# Side-chain recognition of a bacterial CN hydrolase domain-containing protein

The target was a bacterial CN hydrolase domain-containing protein.

Target sequence: MARGAGIKLGVQICTEMWFFEWARHYARSRVDLLLVPRASPHASVEKWLAGGQTAAVCSGAYCLSSNLWAPAGGKADLGGLGWITDPEGNILATTGPDDPFATVEIDLAFARDSKRTYPRYVPE

Starting minibinder: EILRFSSEDNANVVSVKVKTDDGEIVEITLVKLKGDKVIIKFDDGKEIEIDLKDIKPGLEIEV

Computed backbone of the complex, before any changes:
Amino acid sequence: MARGAGIKLGVQICTEMWFFEWARHYARSRVDLLLVPRASPHASVEKWLAGGQTAAVCSGAYCLSSNLWAPAGGKADLGGLGWITDPEGNILATTGPDDPFATVEIDLAFARDSKRTYPRYVPE
Amino acid sequence: EILRFSSEDNANVVSVKVKTDDGEIVEITLVKLKGDKVIIKFDDGKEIEIDLKDIKPGLEIEV
């Protein structure tokens, strides 16, 4: 029984992220990390990032998002810009064309304590 | 070897390092493969593959 961390992951693929009622559900179920794998275009990556910050705040979880990438103006419109946010929606890291991988150290206590702070305690 | 196949090389990938209660550091990597699967990798060699059609609202995984 080597695994005792009890790390809870929530998953929202691509456009599921826009249903923030599920982010609020993840706050109540005490999800630590919210994973958002996506395939989204260049023109919308900043809008997606704003959505990811919101999902993190609503869930009180770190939000991690990967995205596919292709060069602008090519056949595939895939904008990259992976991110990691903390439970307060602060951006901890993003990826870019020269840096397609990002890694940060996190503290689970931050996510777990966030379940009890604004706005996670606001009733629906 | 999963990362050797074609268009998956185009992913922007993120990971976090988490310190467990016993002081170990676990790394969790979110990878999205082109096609119909999401892969989550752990530094102990374990992977979780999730078929896109199986991802539904409220999906939770405990590790």
């Amino acid at each position: 029984m080597a695994r005792g961390a009890g790390i809870k992951l929530g998953v929202q693929i691509c456009t599921e992220m826009w249903f923030f009622e599920w982010a609020r559900h993840y706050a109540r179920s005490r999800v630590d990390l919210l994973l958002v794998p996506r395939a989204s275009p260049h023109a919308s990556v900043e809008k997606w990032l704003a959505g990811g910050q919101t999902a993190a705040v609503c869930s009180g979880a770190y939000c991690l998002s990967s995205n596919l990438w292709a060069p602008a103006g090519g056949k595939a419109d895939l904008g990259g810009l992976g991110w990691i946010t903390d439970p307060e929606g602060n951006i901890l890291a993003t990826t870019g064309p020269d840096d397609p991988f990002a890694t940060v150290e996190i503290d689970l206590a931050f996510a777990r304590d966030s379940k009890r702070t604004y706005p996670r305690y606001v009733p629906e | 070897e999963i990362l050797r196949f074609s268009s998956e090389d185009n992913a922007n990938v993120v990971s976090v390092k988490v310190k467990t209660d016993d002081g170990e550091i676990v790394e969790i990597t979110l990878v999205k493969l082109k096609g119909d699967k999401v892969i989550i990798k752990f530094d102990d060699g374990k992977e979780i593959e999730i078929d896109l059609k199986d991802i539904k609202p409220g999906l939770e995984i405990e590790v």

All structures, and all verdicts on whether binding rose, fell or held, were computed rather than measured.

## 1. V13Y and V16F

With the binder substitutions V13Y and V16F, predicted binding fell far below that of the starting design, which remained the current lead. Both residues lay in the binder's first strand, which paired with the target's backbone. Y13 lost a backbone hydrogen bond to target A102, and F16 reached target L33 but left I84 and I106. The rings may have been too bulky for close strand pairing.

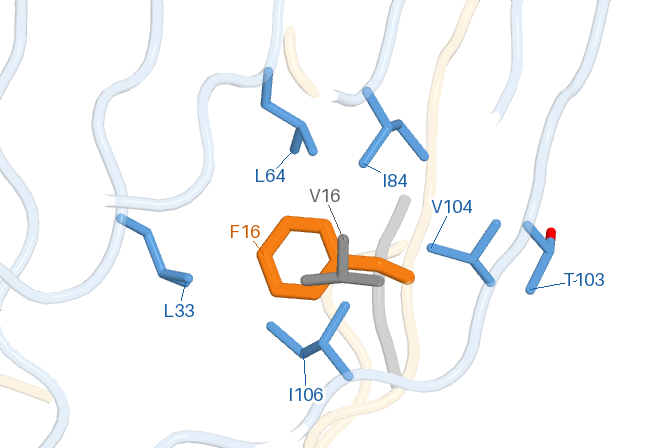
V16F beside target L64, I84 and I106, with the old side chain gray, the new one orange and target residues blue. Here and below, any dashes link polar atoms that lie close in one sampled model; the text follows the consensus of the predictions, so the two can differ.

## 2. E60K and I61M

Carrying E60K and I61M in its last strand, the binder was essentially unchanged in predicted binding, and neither was kept. K60 gave up a salt bridge to target K8 and a hydrogen bond to S29, suggesting that these were dispensable. M61 preserved the packing and backbone bonding with target L9.

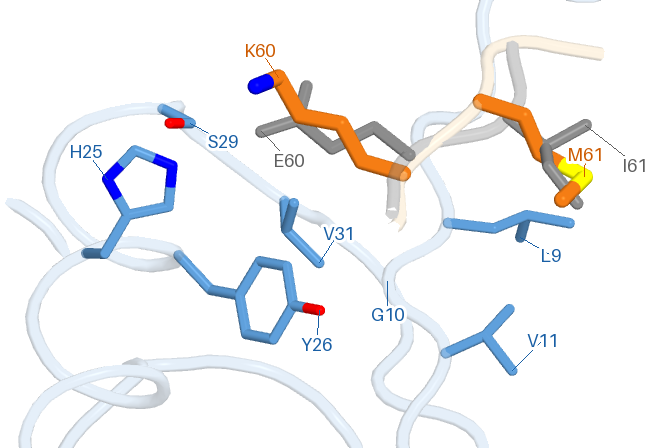
E60K and I61M near target L9, Y26 and S29.

## 3. A11G, K17Y, I40Y and G58S

In a word, the prediction for A11G, K17Y, I40Y and G58S was worse, and by a wide margin. The binder could not be placed reliably, so the cause remained unclear. In the current lead, K17 had paired with target V104 and I106, I40 had rested on target L35, and the G58 backbone had bonded to target Y26.

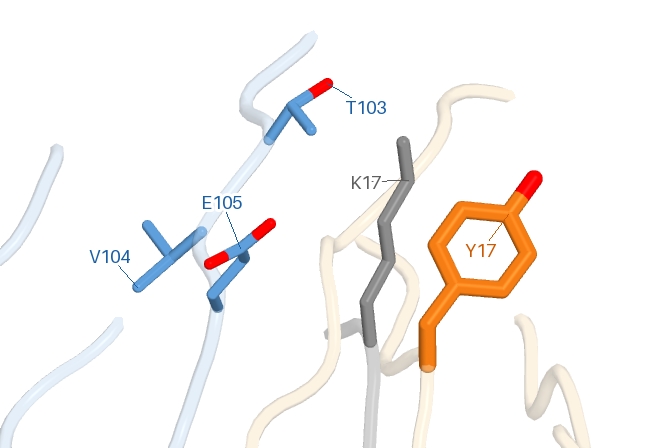
K17Y near target T103, V104 and E105.

## 4. L30W and L59V

As a variant of the current lead, the design with L30W and L59V was a weaker predicted binder. Leucine 30, in the second strand, had nestled among target L35, P37 and L64 through S66; tryptophan, perhaps too large, found no lasting contact. The loop residue V59 also lost backbone bonds to target V11 and Y26.

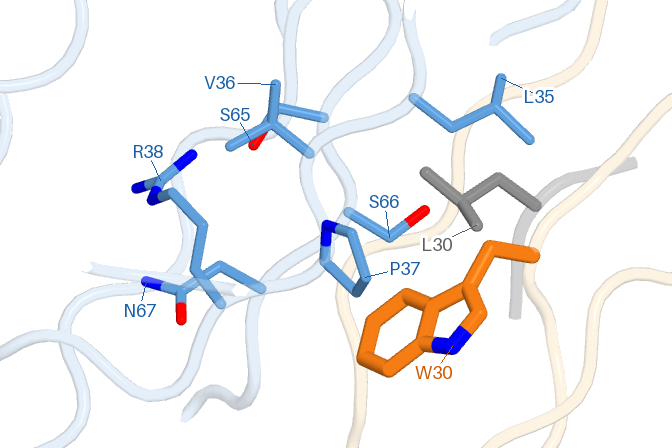
L30W near target L35, P37 and S66.

## 5. V14Q, L59M and I61T

With V14Q, L59M and I61T installed, the binder was predicted to be far inferior. Valine 14 had packed against target L64, G82, W83 and I84. Glutamine bonded to target S65, S66 and T95 but left G82 and W83, probably a poor trade in a largely nonpolar site. M59 and T61 kept their backbone bonds, though M59 stopped packing on target V11.

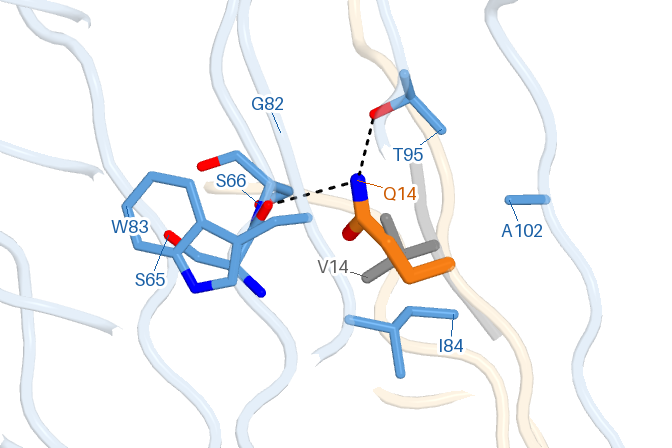
V14Q among target S65, S66, W83 and I84.

## 6. N12H and L33I

When it came to N12H and L33I, predicted binding improved, and this design became the current lead. Histidine kept the asparagine's hydrogen bonds to target N67, L81 and T95, while its ring added packing on W69 and G96. At the binder's position 33, in the second strand, leucine had made no consistent contact, whereas isoleucine met target I13, P37 and R38. Either gain could have mattered.

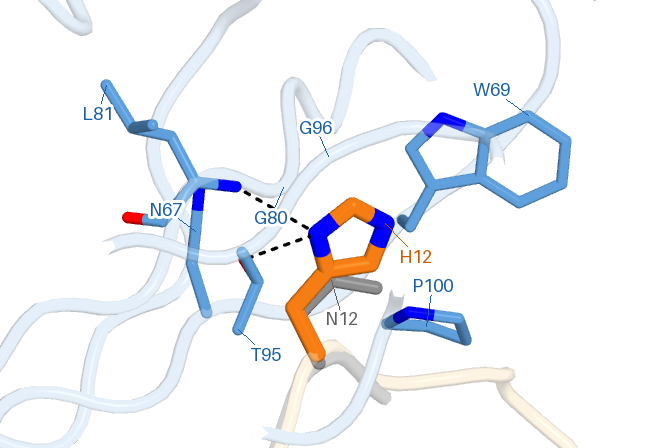
N12H among target W69, L81, T95 and G96.

## 7. N10I, K32M and I33L

Carrying N10I, K32M and I33L, the binder was impaired in predicted binding. I10 engaged target W69 as asparagine had, and M32 added contact with target S66. The clearest loss came with the restored leucine, which abandoned target I13, P37 and R38, suggesting that shape mattered here as well as hydrophobicity.

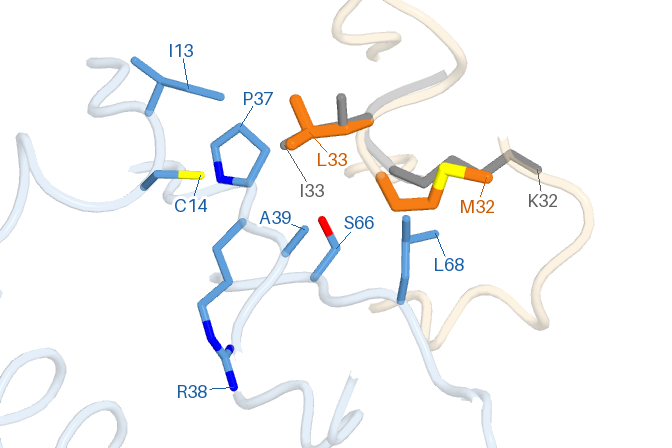
I33L and K32M near target I13, P37 and L68.

## 8. A11L, S15L, I33Y and I40V

The verdict on A11L, S15L, I33Y and I40V was much worse predicted binding. Y33 retained target I13 but lost P37 and R38, and the shorter V40 scarcely reached target L35. L15 could not donate serine's hydrogen bond to target T103, while L11 merely preserved contact with target L68. The losses may have been cumulative.

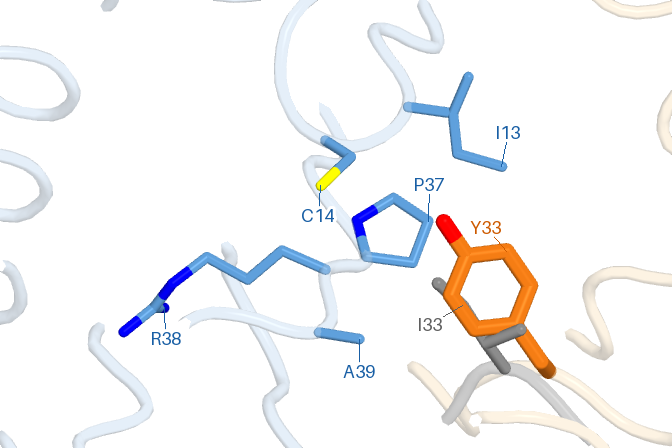
I33Y near target I13, P37 and R38.

## 9. N10M, A11S, H12L and E62D

The variant with N10M, A11S, H12L and E62D was predicted to bind more weakly than the current lead. Leucine 12 matched histidine's packing but lacked its side-chain hydrogen bonds to target L81 and T95, so this site appeared to favor polarity alongside bulk. S11 and D62 also loosened their contacts, although M10 reached target P97.

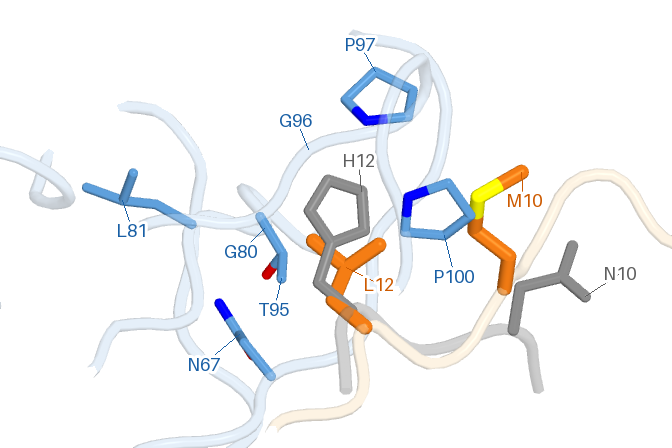
H12L and N10M near target L81, T95 and P97.

## 10. E1Q, D9Y and L52F

With E1Q, D9Y and L52F installed, the binder proved about equivalent in the model, and the current lead stood. Y9 spread from target L68 onto A70, A76 and L78, F52 touched target I13 as leucine had, and Q1 stayed clear. Covering more surface from a loop brought no net gain.

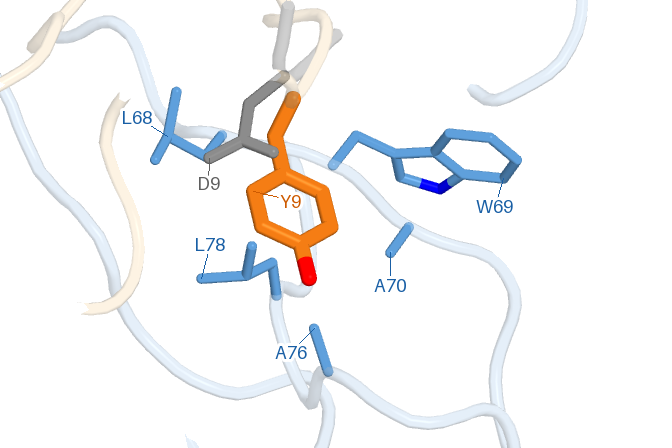
D9Y beside target L68, A70, A76 and L78.

## 11. V16Q, E27V, K32R and I40G

For V16Q, E27V, K32R and I40G, predicted binding got much worse. Q16 put a polar amide among target L33, L64 and I106, where burial was probably costly. G40 had no side chain to meet target L35, and R32 left target L68. Position 27 had hardly participated.

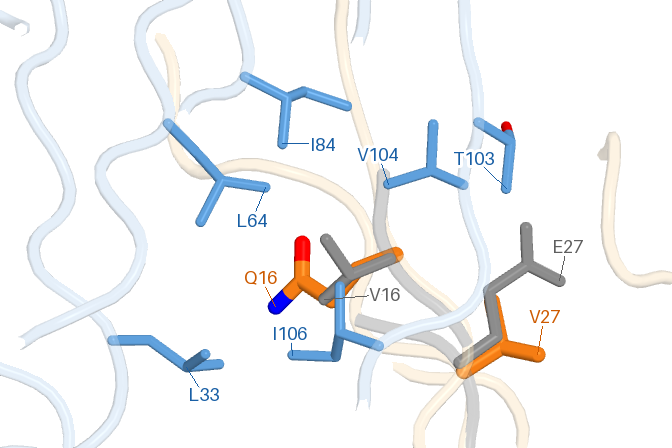
V16Q and E27V near target L64, T103 and I106.

## 12. V14M, S15Q and D44T

Carrying V14M, S15Q and D44T, the binder lost predicted affinity. Methionine reached target T95 but left L64, perhaps fitting less snugly than compact valine. Q15 kept the hydrogen bond to target T103 and added packing on F101 and T103. T44 lost only a glancing contact with target R3.

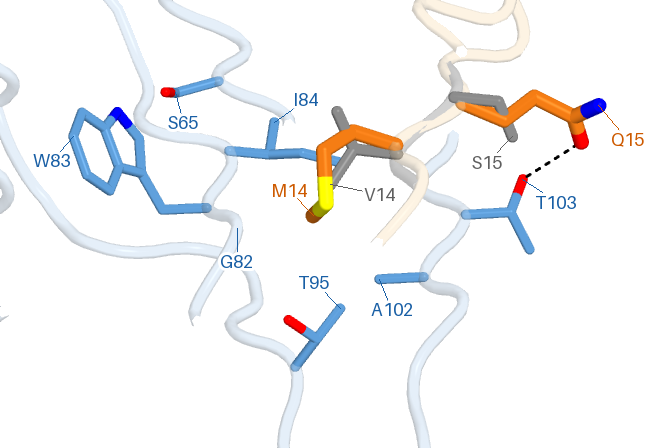
V14M and S15Q near target I84, T95 and T103.

## 13. I33P, I40E and I55A

In short, I33P, I40E and I55A were predicted to be far worse. P33 held only target P37, and A55 lost target V11. E40 still met target L35, but set a charge against that hydrophobic side chain. Each plausibly eroded the nonpolar interface.

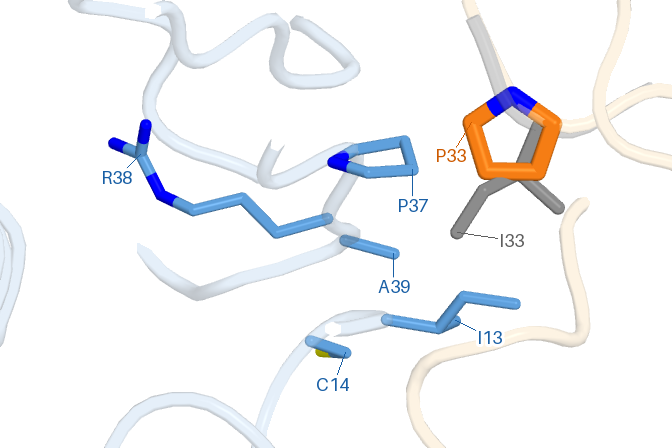
I33P near target I13, P37 and R38.

## 14. V16A, K34P, K46S and L52F

As a variant of the current lead, the design with V16A, K34P, K46S and L52F was a stronger predicted binder, and replaced it. Alanine gave up target L64 and I84, yet binder K19 gained a backbone bond to target I106, as though a smaller residue let the strands close further. S46 removed a positive charge near target R3, and P34 only brushed target L68. F52, part of the neutral design 10, now covered target C14 and P37 as well as I13. No single substitution could be credited.

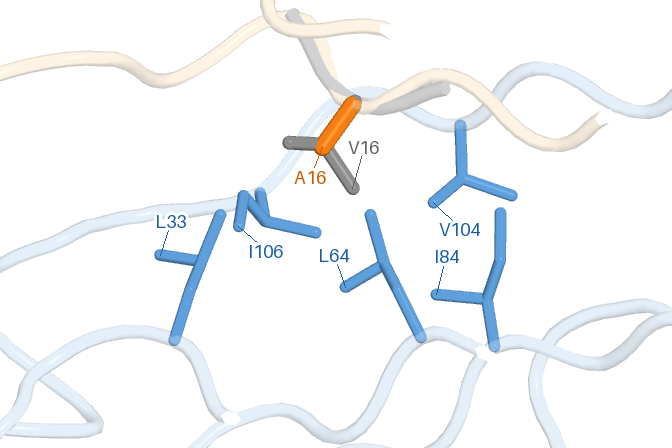
V16A beside target L64, I84 and I106.

## 15. H12N, A16V and K32L

With H12N, A16V and K32L installed, the binder was far inferior by prediction. N12 lost target W69 and G96, and positions 12 and 32 both lost backbone hydrogen bonds to target S66. Valine regained its old packing, but binder K19 came unpaired from target I106 and L108, consistent with a preference for a small residue 16.

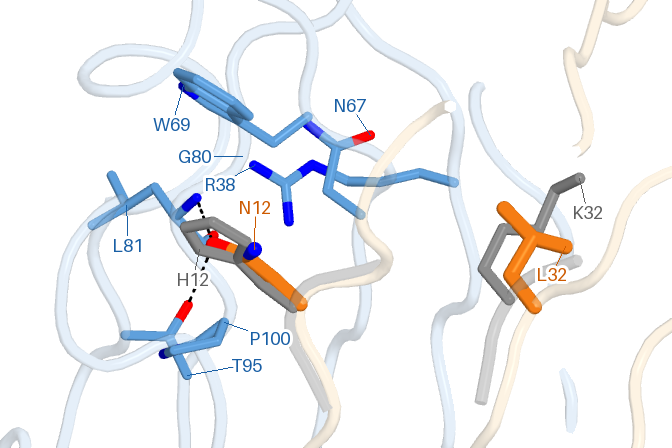
H12N and K32L near target R38, W69 and T95.

## 16. L30E, F42Y and E62K

When it came to L30E, F42Y and E62K, predicted binding dropped sharply. Glutamate bonded to target S66 but left L35 and L64, and those bonds probably could not repay the cost of burying a charge. Y42 detached from target M1, and K62 from target G6 and K8, the latter perhaps through repulsion.

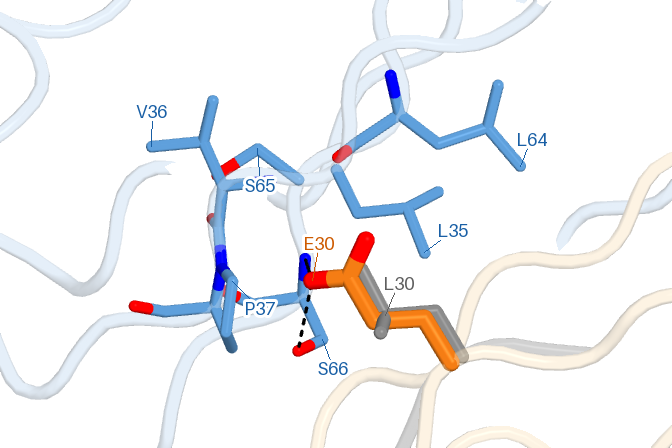
L30E among target L35, L64 and S66.

## 17. E8G, N10I and S15Q

Carrying E8G, N10I and S15Q, the binder was improved in predicted binding and became the current lead. I10 added packing on target W69 and P100 while keeping its backbone bond. Q15 reached target F101 and hydrogen-bonded to T103, which serine had by then only rested against. G8 merely grazed target W69. N10I and S15Q had each appeared in a poorer design, so their value probably depended on the accompanying residues.

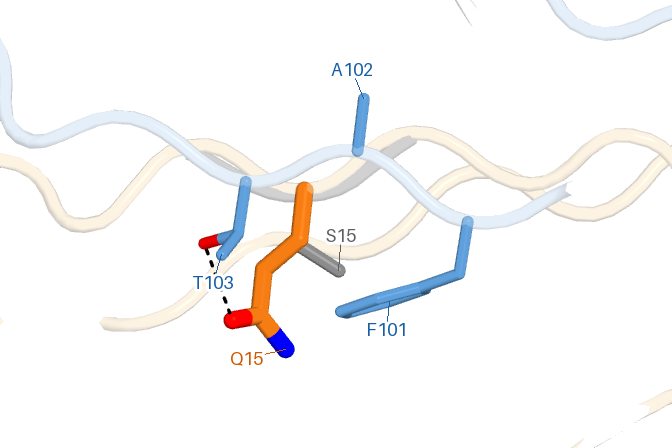
S15Q beside target F101, A102 and T103.

## 18. V26P, I40K, D44L and L59R

The predicted result of V26P, I40K, D44L and L59R was, in a word, worse, and markedly so. R59 lost leucine's packing and backbone bond with target V11, while K40 brought a charge to target L35. P26 and L44 both left target R3, and proline may also have distorted the binder's second strand.

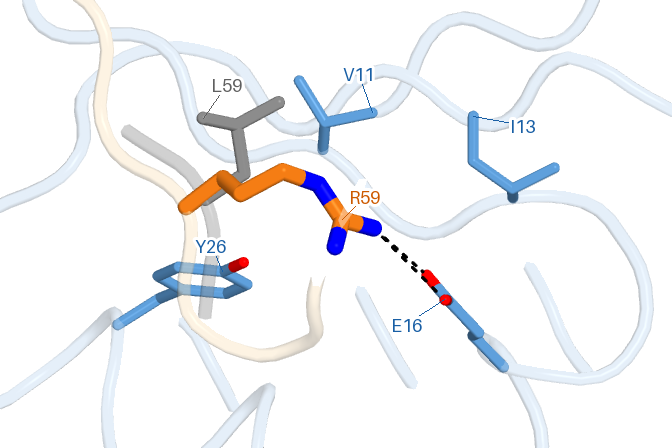
L59R near target V11, I13 and Y26.

## 19. K32L, P34A, E60D and I61A

The variant with K32L, P34A, E60D and I61A was a much weaker predicted binder than the current lead. Lysine 32 had lain along target R38 and S66 through L68; leucine met only P37 and R38 and again lost the backbone bond to S66. A34 left target L68, and the shorter D60 lost its hydrogen bond to target S29. A61 kept its backbone pairing with target L9.

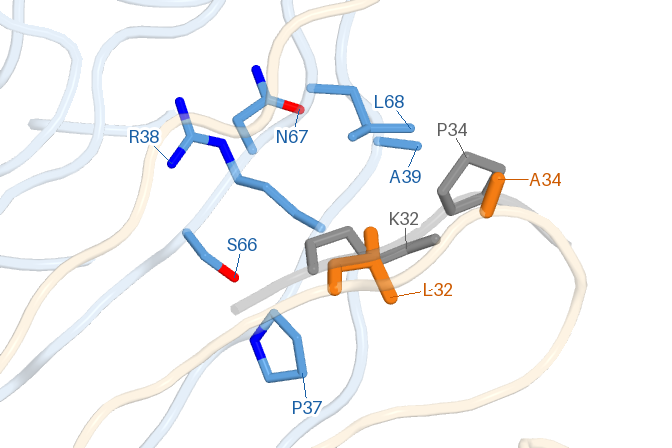
K32L and P34A near target R38, S66 and L68.

## What the target asked of a binder

Design 17 was the best overall, with far better predicted binding than the start and a confidently modelled interface. It carried E8G, N10I, N12H, S15Q, V16A, L33I, K34P, K46S and L52F.

Final sequence: EILRFSSGDIAHVVQAKVKTDDGEIVEITLVKIPGDKVIIKFDDGSEIEIDFKDIKPGLEIEV

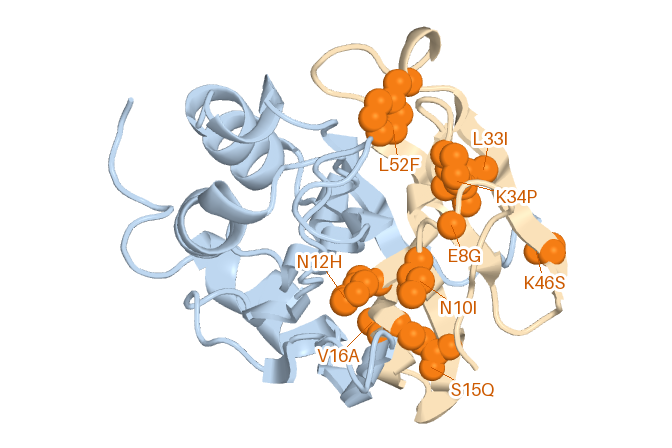
The final complex, with the target pale blue, the binder pale orange and side chains differing from the start as orange spheres.

The predictions favored a binder anchored by backbone pairing: residues 10 to 19 against target N67, W69 and P100 through L108, and residues 59 to 63 against target A5 through V11. Along the binder's first strand, they favored a hydrogen-bonding ring at 12, compact valine at 13 and 14, and alanine at 16, with isoleucine at 10 and glutamine at 15 suiting the final context.

Elsewhere in the binder, they favored leucine at 30 and isoleucine at 40 against target L35, lysine at 32 along target S66 through L68, and leucine at 59 against target V11. Isoleucine fared best at 33, although its direct contacts did not persist in the final model.

The predictions disfavored aromatic bulk at binder positions 13, 16 and 30, and polar or charged side chains at 14, 16, 30 and 40, even when these made new hydrogen bonds. Because substitutions were always combined, each preference remained an inference.